The target is the mechanosensitive ion channel MscS C-terminal domain-containing protein from bacteria.

Target sequence: MPNGEIKVASNLSKFFARVNLNIGIAYNSDLEKVIRVVNKVGNQLAEDKNWKEMIIKPLQFLRVDDFGDSAIIIKILGETKPIKQWDVAGEFRKRLKIAFDKNGIEIPFPQRVIHQAE

Starting nanobody, numbered sequentially along the chain: QVQLQESGGGLVQPGGSLTLSCAASGYTSSIDYMGWFRQAPGKENEGVAAISVDSGYATYADSVKGRFTISRDNAKDTVYLRMNSLKPEDTAIYYCASLIFDRRRIGYYPYWGQGTQVTVSS

Predicted structure:
């Protein structure tokens, strides 16, 4: 076994980078549709000839991460070559927004609970 | 659990070649990456090369680019490191590693082999 404690995390960052996104969706969203749309966008980006060389693992839905104040928070993960994660994440967000609009999936605005007459 | 067995190390002259192999056994269906790390006496563990099981994407440390090639035999759960143009500074214990994604921690957990010695000396 390697001498001393293994510095796996620092060595791995030289080989690949992780894209780790939290995206909010409306509470009334159809989660099965959201998953399909997210995964389709991720796969299409990873197959795009202008982007595929940067992507090691396509961005895919991982789980519902939280029930926030105004939104269900979903987690999306993917992997890229080092230093490409920001460009890939940006393009994915752009394509995801377009796909959400086409499929009627809402990214909600923050909302506050207002107590009236009580 | 994953078990890894390296082989192919030895003594070689500068400029020579060696090929290391690493056979994985046990619960291998969850392995995301396989790779090679090395540790020279008194030095920290350093990544040498890694390959993605699904895509075949291979990456290398700068110090070995153009000299080393990692490859994988999907049918045998075996990775190879072909080392050409070996230099005295390549002398180290070479460890095979398999990386399995942990969804809860959102990170990779490594399983290590026993290591195989590579010595490059005149």
């Amino acid at each position: 076994m390697p001498n001393g404690e293994i510095k796996v995390a620092s060595n791995l960052s030289k080989f690949f980078a992780r894209v780790n996104l939290n995206i909010g969706i409306a509470y009334n969203s159809d989660l099965e549709k959201v998953i399909r749309v997210v995964n389709k966008v991720g796969n299409q980006l990873a197959e795009d000839k202008n982007w595929k060389e940067m992507i090691i693992k396509p961005l895919q839905f991982l789980r519902v991460d939280d029930f926030g104040d105004s939104a269900i928070i979903i987690k999306i993960l993917g992997e890229t070559k080092p230093i490409k994660q920001w460009d890939v994440a940006g393009e994915f967000r752009k394509r995801l927004k377009i796909a959400f609009d086409k499929n009627g999936i809402e990214i909600p605005f923050p909302q506050r609970v207002i107590h009236q007459a009580e | 659990q994953v078990q890894l067995q390296e082989s192919g190390g030895g003594l070689v002259q500068p400029g020579g070649s060696l090929t290391l192999s690493c056979a994985a056994s046990g619960y291998t269906s969850s392995i995301d990456y396989m790779g090679w790390f090395r540790q020279a006496p008194g030095k920290e563990n350093e990544g040498v090369a890694a390959i993605s099981v699904d895509s075949g994407y291979a990456t290398y440390a700068d110090s070995v680019k153009g000299r080393f090639t990692i490859s994988r035999d999907n049918a045998k759960d075996t990775v190879y490191l072909r080392m050409n143009s070996l230099k005295p500074e390549d002398t180290a214990i070479y460890y095979c590693a398999s990386l399995i994604f942990d969804r809860r921690r959102i990170g990779y957990y490594p399983y290590w082999g026993q290591g195989t010695q590579v010595t490059v000396s005149s």

All structures and binding outcomes here are predictions from modeled complexes, and none has been measured.

For the binder mutation Y33→T, the predicted result is much weaker binding than in the starting design. In CDR1, Y33 lies against target F16 and K57 and hydrogen-bonds to target E79. Threonine keeps a hydroxyl but has neither the ring nor the reach, which may be why this variant cannot be placed reliably on the target. The starting sequence remains the working design.

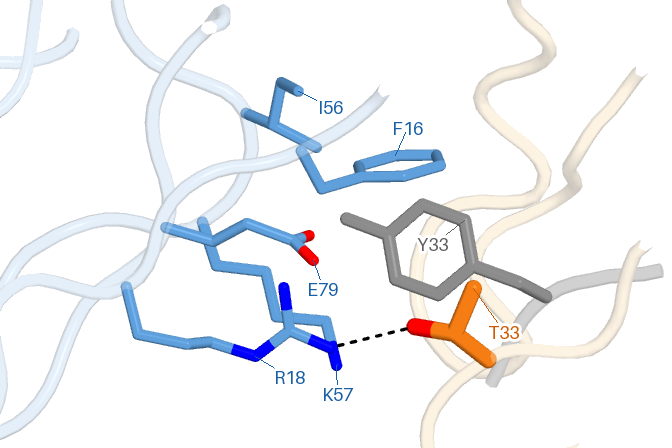
Y33→T beside target F16, K57 and E79, with the old side chain in gray, the new one in orange and target residues in blue. The close-ups each come from a single predicted structure, whose polar contacts are dashed; the discussion ignores those that don't recur across predictions.

The effect of A50→L in CDR2 is to raise predicted affinity. Both side chains touch target F15, and binder Y108 now also meets target L12. The larger leucine plausibly fills space beside this hydrophobic stretch of target helix. A50→L enters the working design.

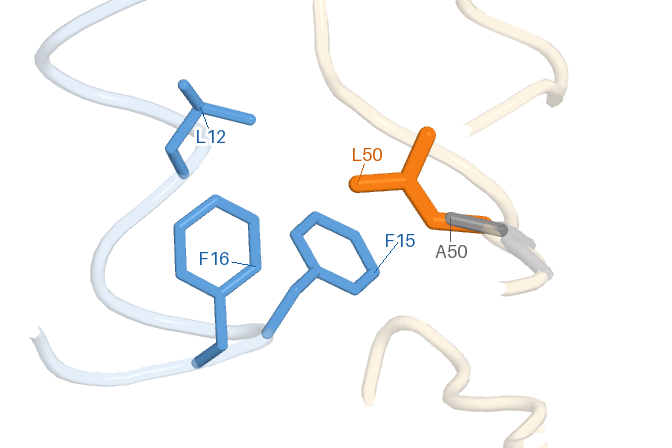
A50→L near target L12, F15 and F16.

The S55→T variant should bind about as well as the working design. Either residue at this CDR2 position only grazes target I56, so the added methyl group seems to have little to act on. S55 is retained.

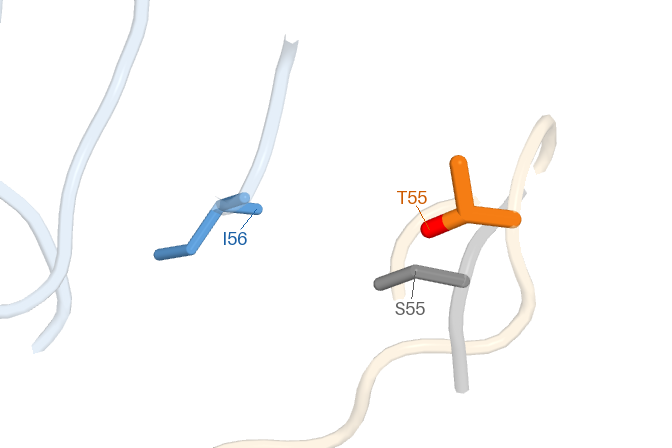
S55→T near target I56.

With I106→E in CDR3, the resulting nanobody is predicted to bind more loosely than the working design. I106 rests against target R18, L62, R63, K75 and L77, and its backbone hydrogen-bonds to R18. Glutamate forms salt bridges with target R63 and K75 and a hydrogen bond with target N20, but loses R18, L62 and L77 and sits near the like-charged target D65. The new ion pairs apparently do not repay the lost packing, the possible repulsion and the cost of stripping water from a charge. I106 stays.

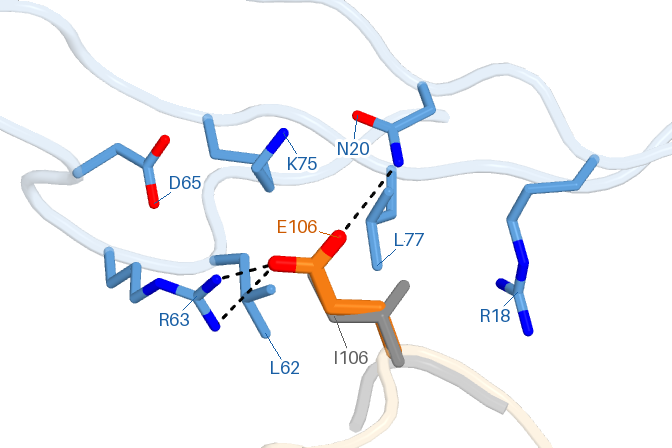
I106→E among target R18, N20, L62, R63, D65, K75 and L77.

Modeling indicates that Y33→F, R104→Y and I106→W together greatly weaken the interface. No dependable binding arrangement emerges. Phenylalanine lacks the hydroxyl that Y33 offers target E79, and tryptophan may be too bulky for the site I106 occupies, whereas R104 in CDR3 has only a marginal contact with target R63 to lose. The individual effects cannot be separated, and none of the mutations is kept.

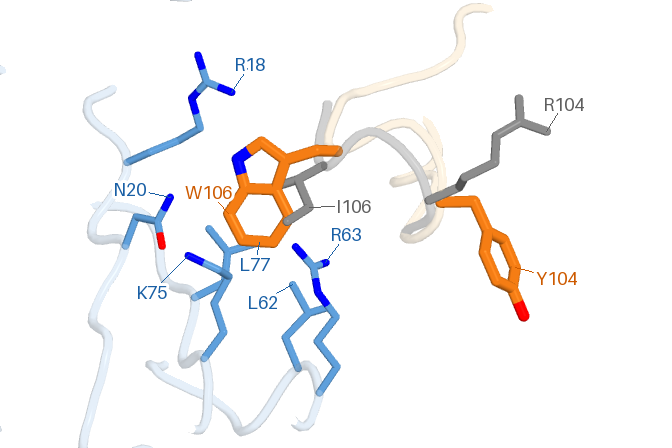
I106→W and R104→Y, with target R18, L62, R63, K75 and L77.

For L50→A, L99→D and I106→E combined, the prediction is that binding deteriorates sharply. The complex is too uncertain to yield contacts. This variant undoes the favorable leucine at 50 and repeats the unfavorable glutamate at 106. It also puts a charge in CDR3 where L99 meets the nonpolar target L12, a likely further cost that is not tested alone. The working design is unchanged.

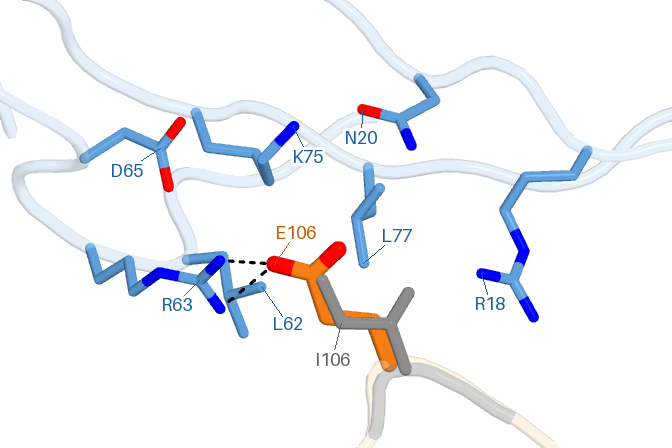
I106→E shown with target R18, L62, R63, D65, K75 and L77.

The joint effect of L50→A, L99→I and R103→Y is to lower computed affinity substantially. A50 still touches target F15, but I99 only brushes target L12, perhaps because isoleucine branches closer to the backbone. In CDR3, Y103 keeps the contact with target L62 and the backbone hydrogen bond to target R63, yet lacks the arginine's hydrogen bond to the L62 backbone. Elsewhere, binder I106 loses target R18 and L62, and binder D32 approaches the like-charged target E79. The damage cannot be assigned to one mutation, and the variant is set aside.

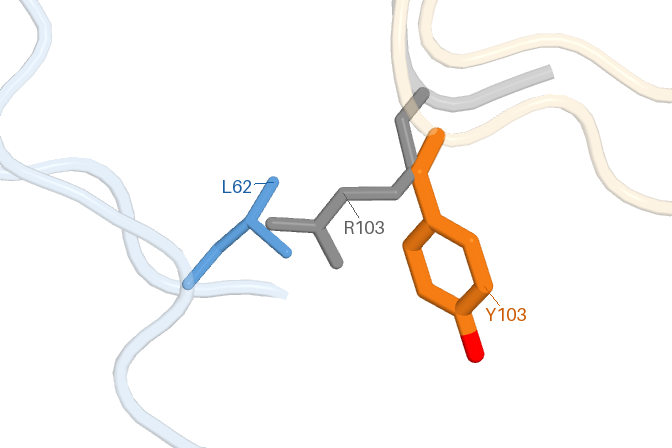
R103→Y beside target L62.

The variant carrying S52→M, S55→F and L99→W should bind far less tightly than the working design. Its position on the target is unresolved. Both CDR2 serines make only glancing contact with target I56, while L99 sits against target L12. Every replacement is larger, so crowding is a reasonable guess, though its location is unknown. None is carried forward.

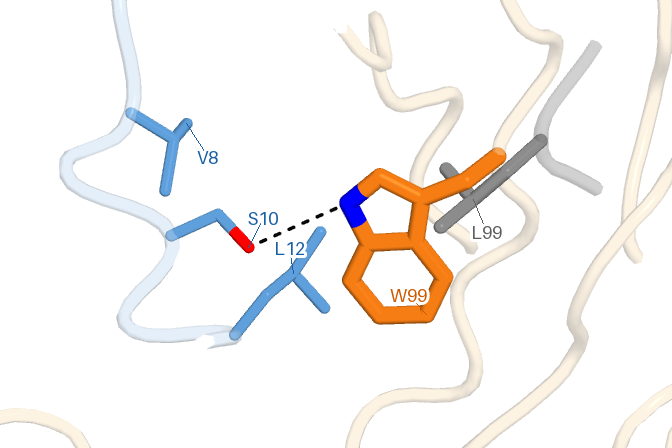
L99→W near target V8, S10 and L12.

With I106→G, the nanobody is expected to be a much looser binder than the working design. The backbone hydrogen bond to target R18 survives, but the packing against target R18, L62, R63, K75 and L77 disappears, and binder Y108 loses target L12. The side chain thus appears to supply much of this position's value, and glycine may also make the loop more flexible. Isoleucine is retained.

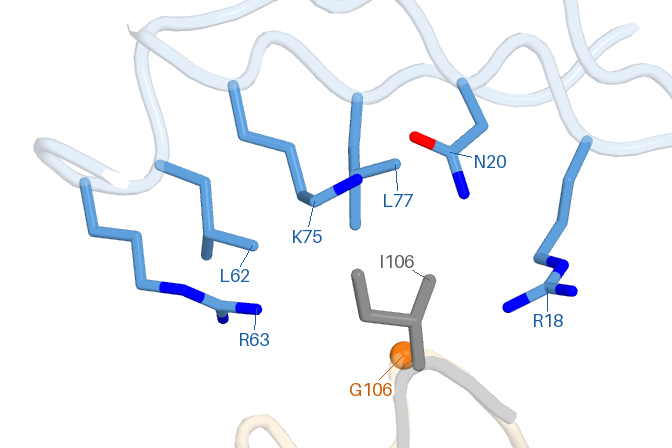
I106→G with target R18, L62, R63, K75 and L77.

Modeling indicates that T59→Y in CDR2 weakens the interface. Threonine touches target F15, and tyrosine reaches target I56 as well, but binder Y57 loses its own contact with I56. The two rings may compete for the same surface, so the new contact comes at a neighbor's expense. The working design keeps T59.

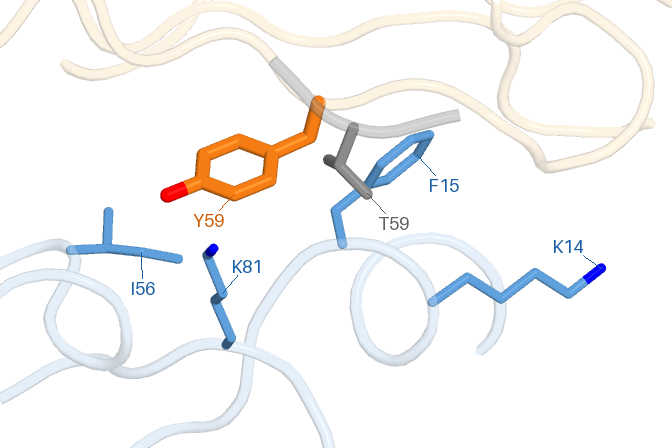
T59→Y near target K14, F15, I56 and K81.

For S52→T in CDR2, the prediction is that binding improves. Threonine, like serine, just skims target I56. Meanwhile binder D32 loses its salt bridge with target K57, and binder I106 loses its contact with target R63. These changes do not explain the gain. S52→T joins A50→L in the working design.

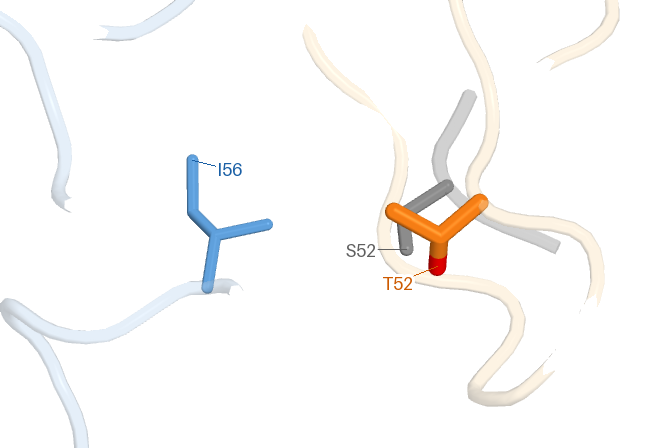
S52→T near target I56.

The effect of I106→G in this updated background is to lower predicted affinity sharply. Glycine again preserves the backbone hydrogen bond to target R18 while giving up the packing on target R18, L62, K75 and L77. A new contact between binder W112 and target M1 evidently does not compensate. The repeated result strengthens the case for a substantial nonpolar side chain here, and I106 remains.

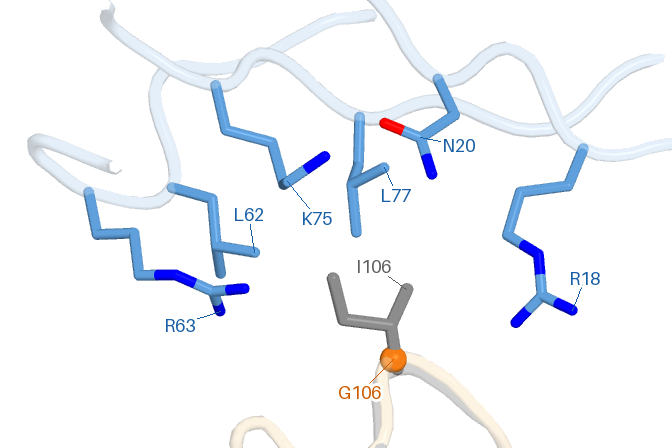
I106→G in the T52 background, with target R18, L62, K75 and L77.

The variant with Y33→V, L50→F and G107→S should bind much less tightly than the working design. V33 still touches target F16 but loses target K57 and the hydrogen bond to target E79. F50 extends from target F15 to L12 and F16, while position 107 in CDR3 stays at the fringe of target R18. Binder T59 gains target F16 and binder A61 gains target F15, but binder Y108 loses F16. Removal of Y33 is a plausible cause, given the threonine result, although this variant does not isolate it. The mutations are discarded.

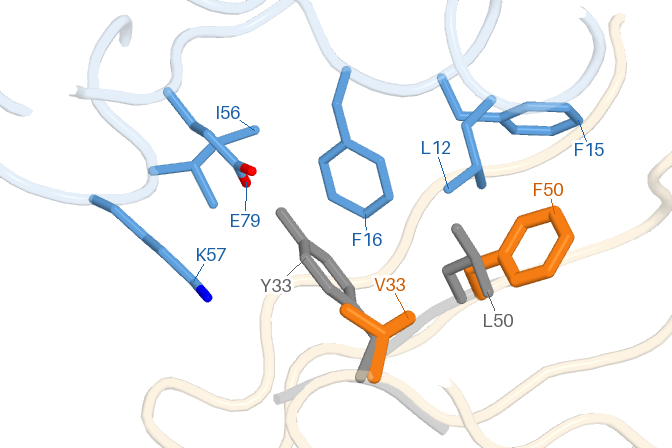
L50→F and Y33→V with target L12, F15, F16, K57 and E79.

With S55→T, Y57→I and T59→L, all in CDR2, the nanobody is predicted to bind more tightly than the working design. Position 55 has no persistent target contact before or after. Binder I57 keeps the tyrosine's contact with target I56 but gives up target K81, and L59 spans target F15 and I56. Binder Y33 also gains target I56, and the framework residue N45 forms a backbone hydrogen bond with target N11.

In contrast to the T59→Y variant, positions 57 and 59 now both touch target I56, suggesting that two aliphatic side chains share this surface better than two rings. S55→T was neutral in an earlier background, but credit here belongs to the set. All three mutations enter the working design.

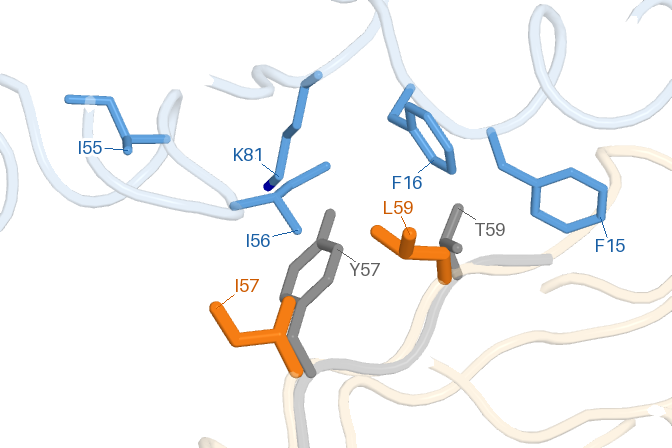
Y57→I and T59→L with target F15, I56 and K81.

Modeling indicates that Y33→V alone greatly weakens the interface. In the working design, Y33 lies against target F16, I56 and K57 and hydrogen-bonds to target E79. Valine maintains no consistent target contact, and binder D54 loses its salt bridge with target K57. A short hydrophobic side chain seems unable to bridge this partly nonpolar, partly charged site. Y33 is kept.

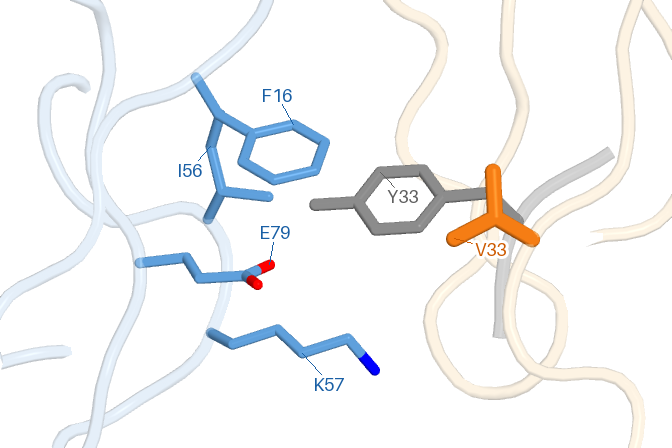
Y33→V with target F16, I56, K57 and E79.

For Y33→E, the predicted result is a severe loss of binding. No reliable complex is obtained. Glutamate could in principle pair with target K57, but it offers no ring to target F16 and I56 and would bring a negative charge toward target E79. Together with the threonine and valine results, this suggests that the site needs tyrosine's size and probably its hydrogen-bond donor. The working design is unchanged.

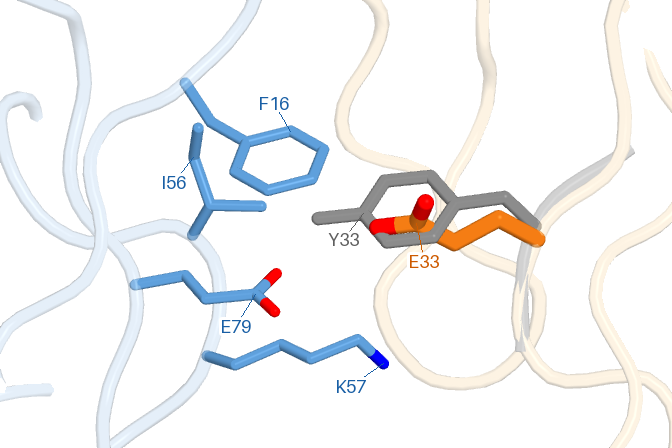
Y33→E laid onto the earlier design's pose, with target F16, I56, K57 and E79.

The best design carries A50→L, S52→T, S55→T, Y57→I and T59→L, all in CDR2. It is predicted to bind far better than the starting nanobody, with a confidently modeled interface.

Final sequence: QVQLQESGGGLVQPGGSLTLSCAASGYTSSIDYMGWFRQAPGKENEGVALITVDTGIALYADSVKGRFTISRDNAKDTVYLRMNSLKPEDTAIYYCASLIFDRRRIGYYPYWGQGTQVTVSS

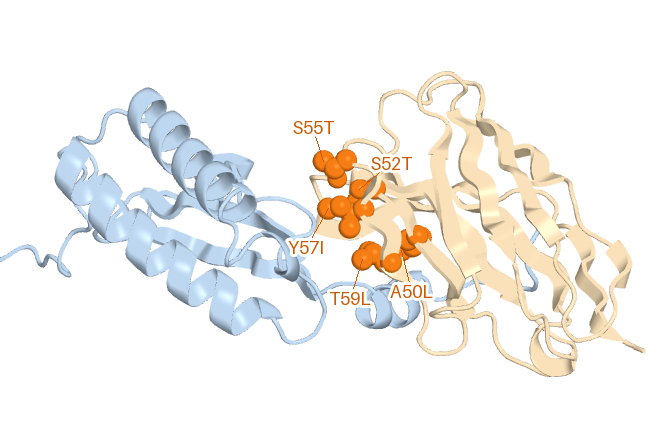
The final complex, with the target in pale blue, the binder in pale orange and side chains that differ from the start as orange spheres.

The predictions favor a binder that keeps two anchors: tyrosine at 33, lying against target F16, I56 and K57 and bonding to E79, and isoleucine at 106, covering target L62 and L77 and, probably, the nonpolar stems of R18 and K75. Around target F15 and I56 they favor medium-sized aliphatic residues, namely leucine at binder position 50 and, as tested together, isoleucine at 57 and leucine at 59. Threonine is preferred to serine at 52, for reasons the contacts leave open.

The favored design also retains binder L99 on target L12, R103 along the backbone of target L62 and R63, Y108 at target L12, F16 and E79, and framework contacts with the target's N-terminal segment, though none of these is tested individually. The predictions disfavor short or acidic side chains at binder position 33, glycine or glutamate at 106, and tyrosine at 59 alongside Y57. Even beside basic target residues, they favor keeping nonpolar packing over trading it for salt bridges.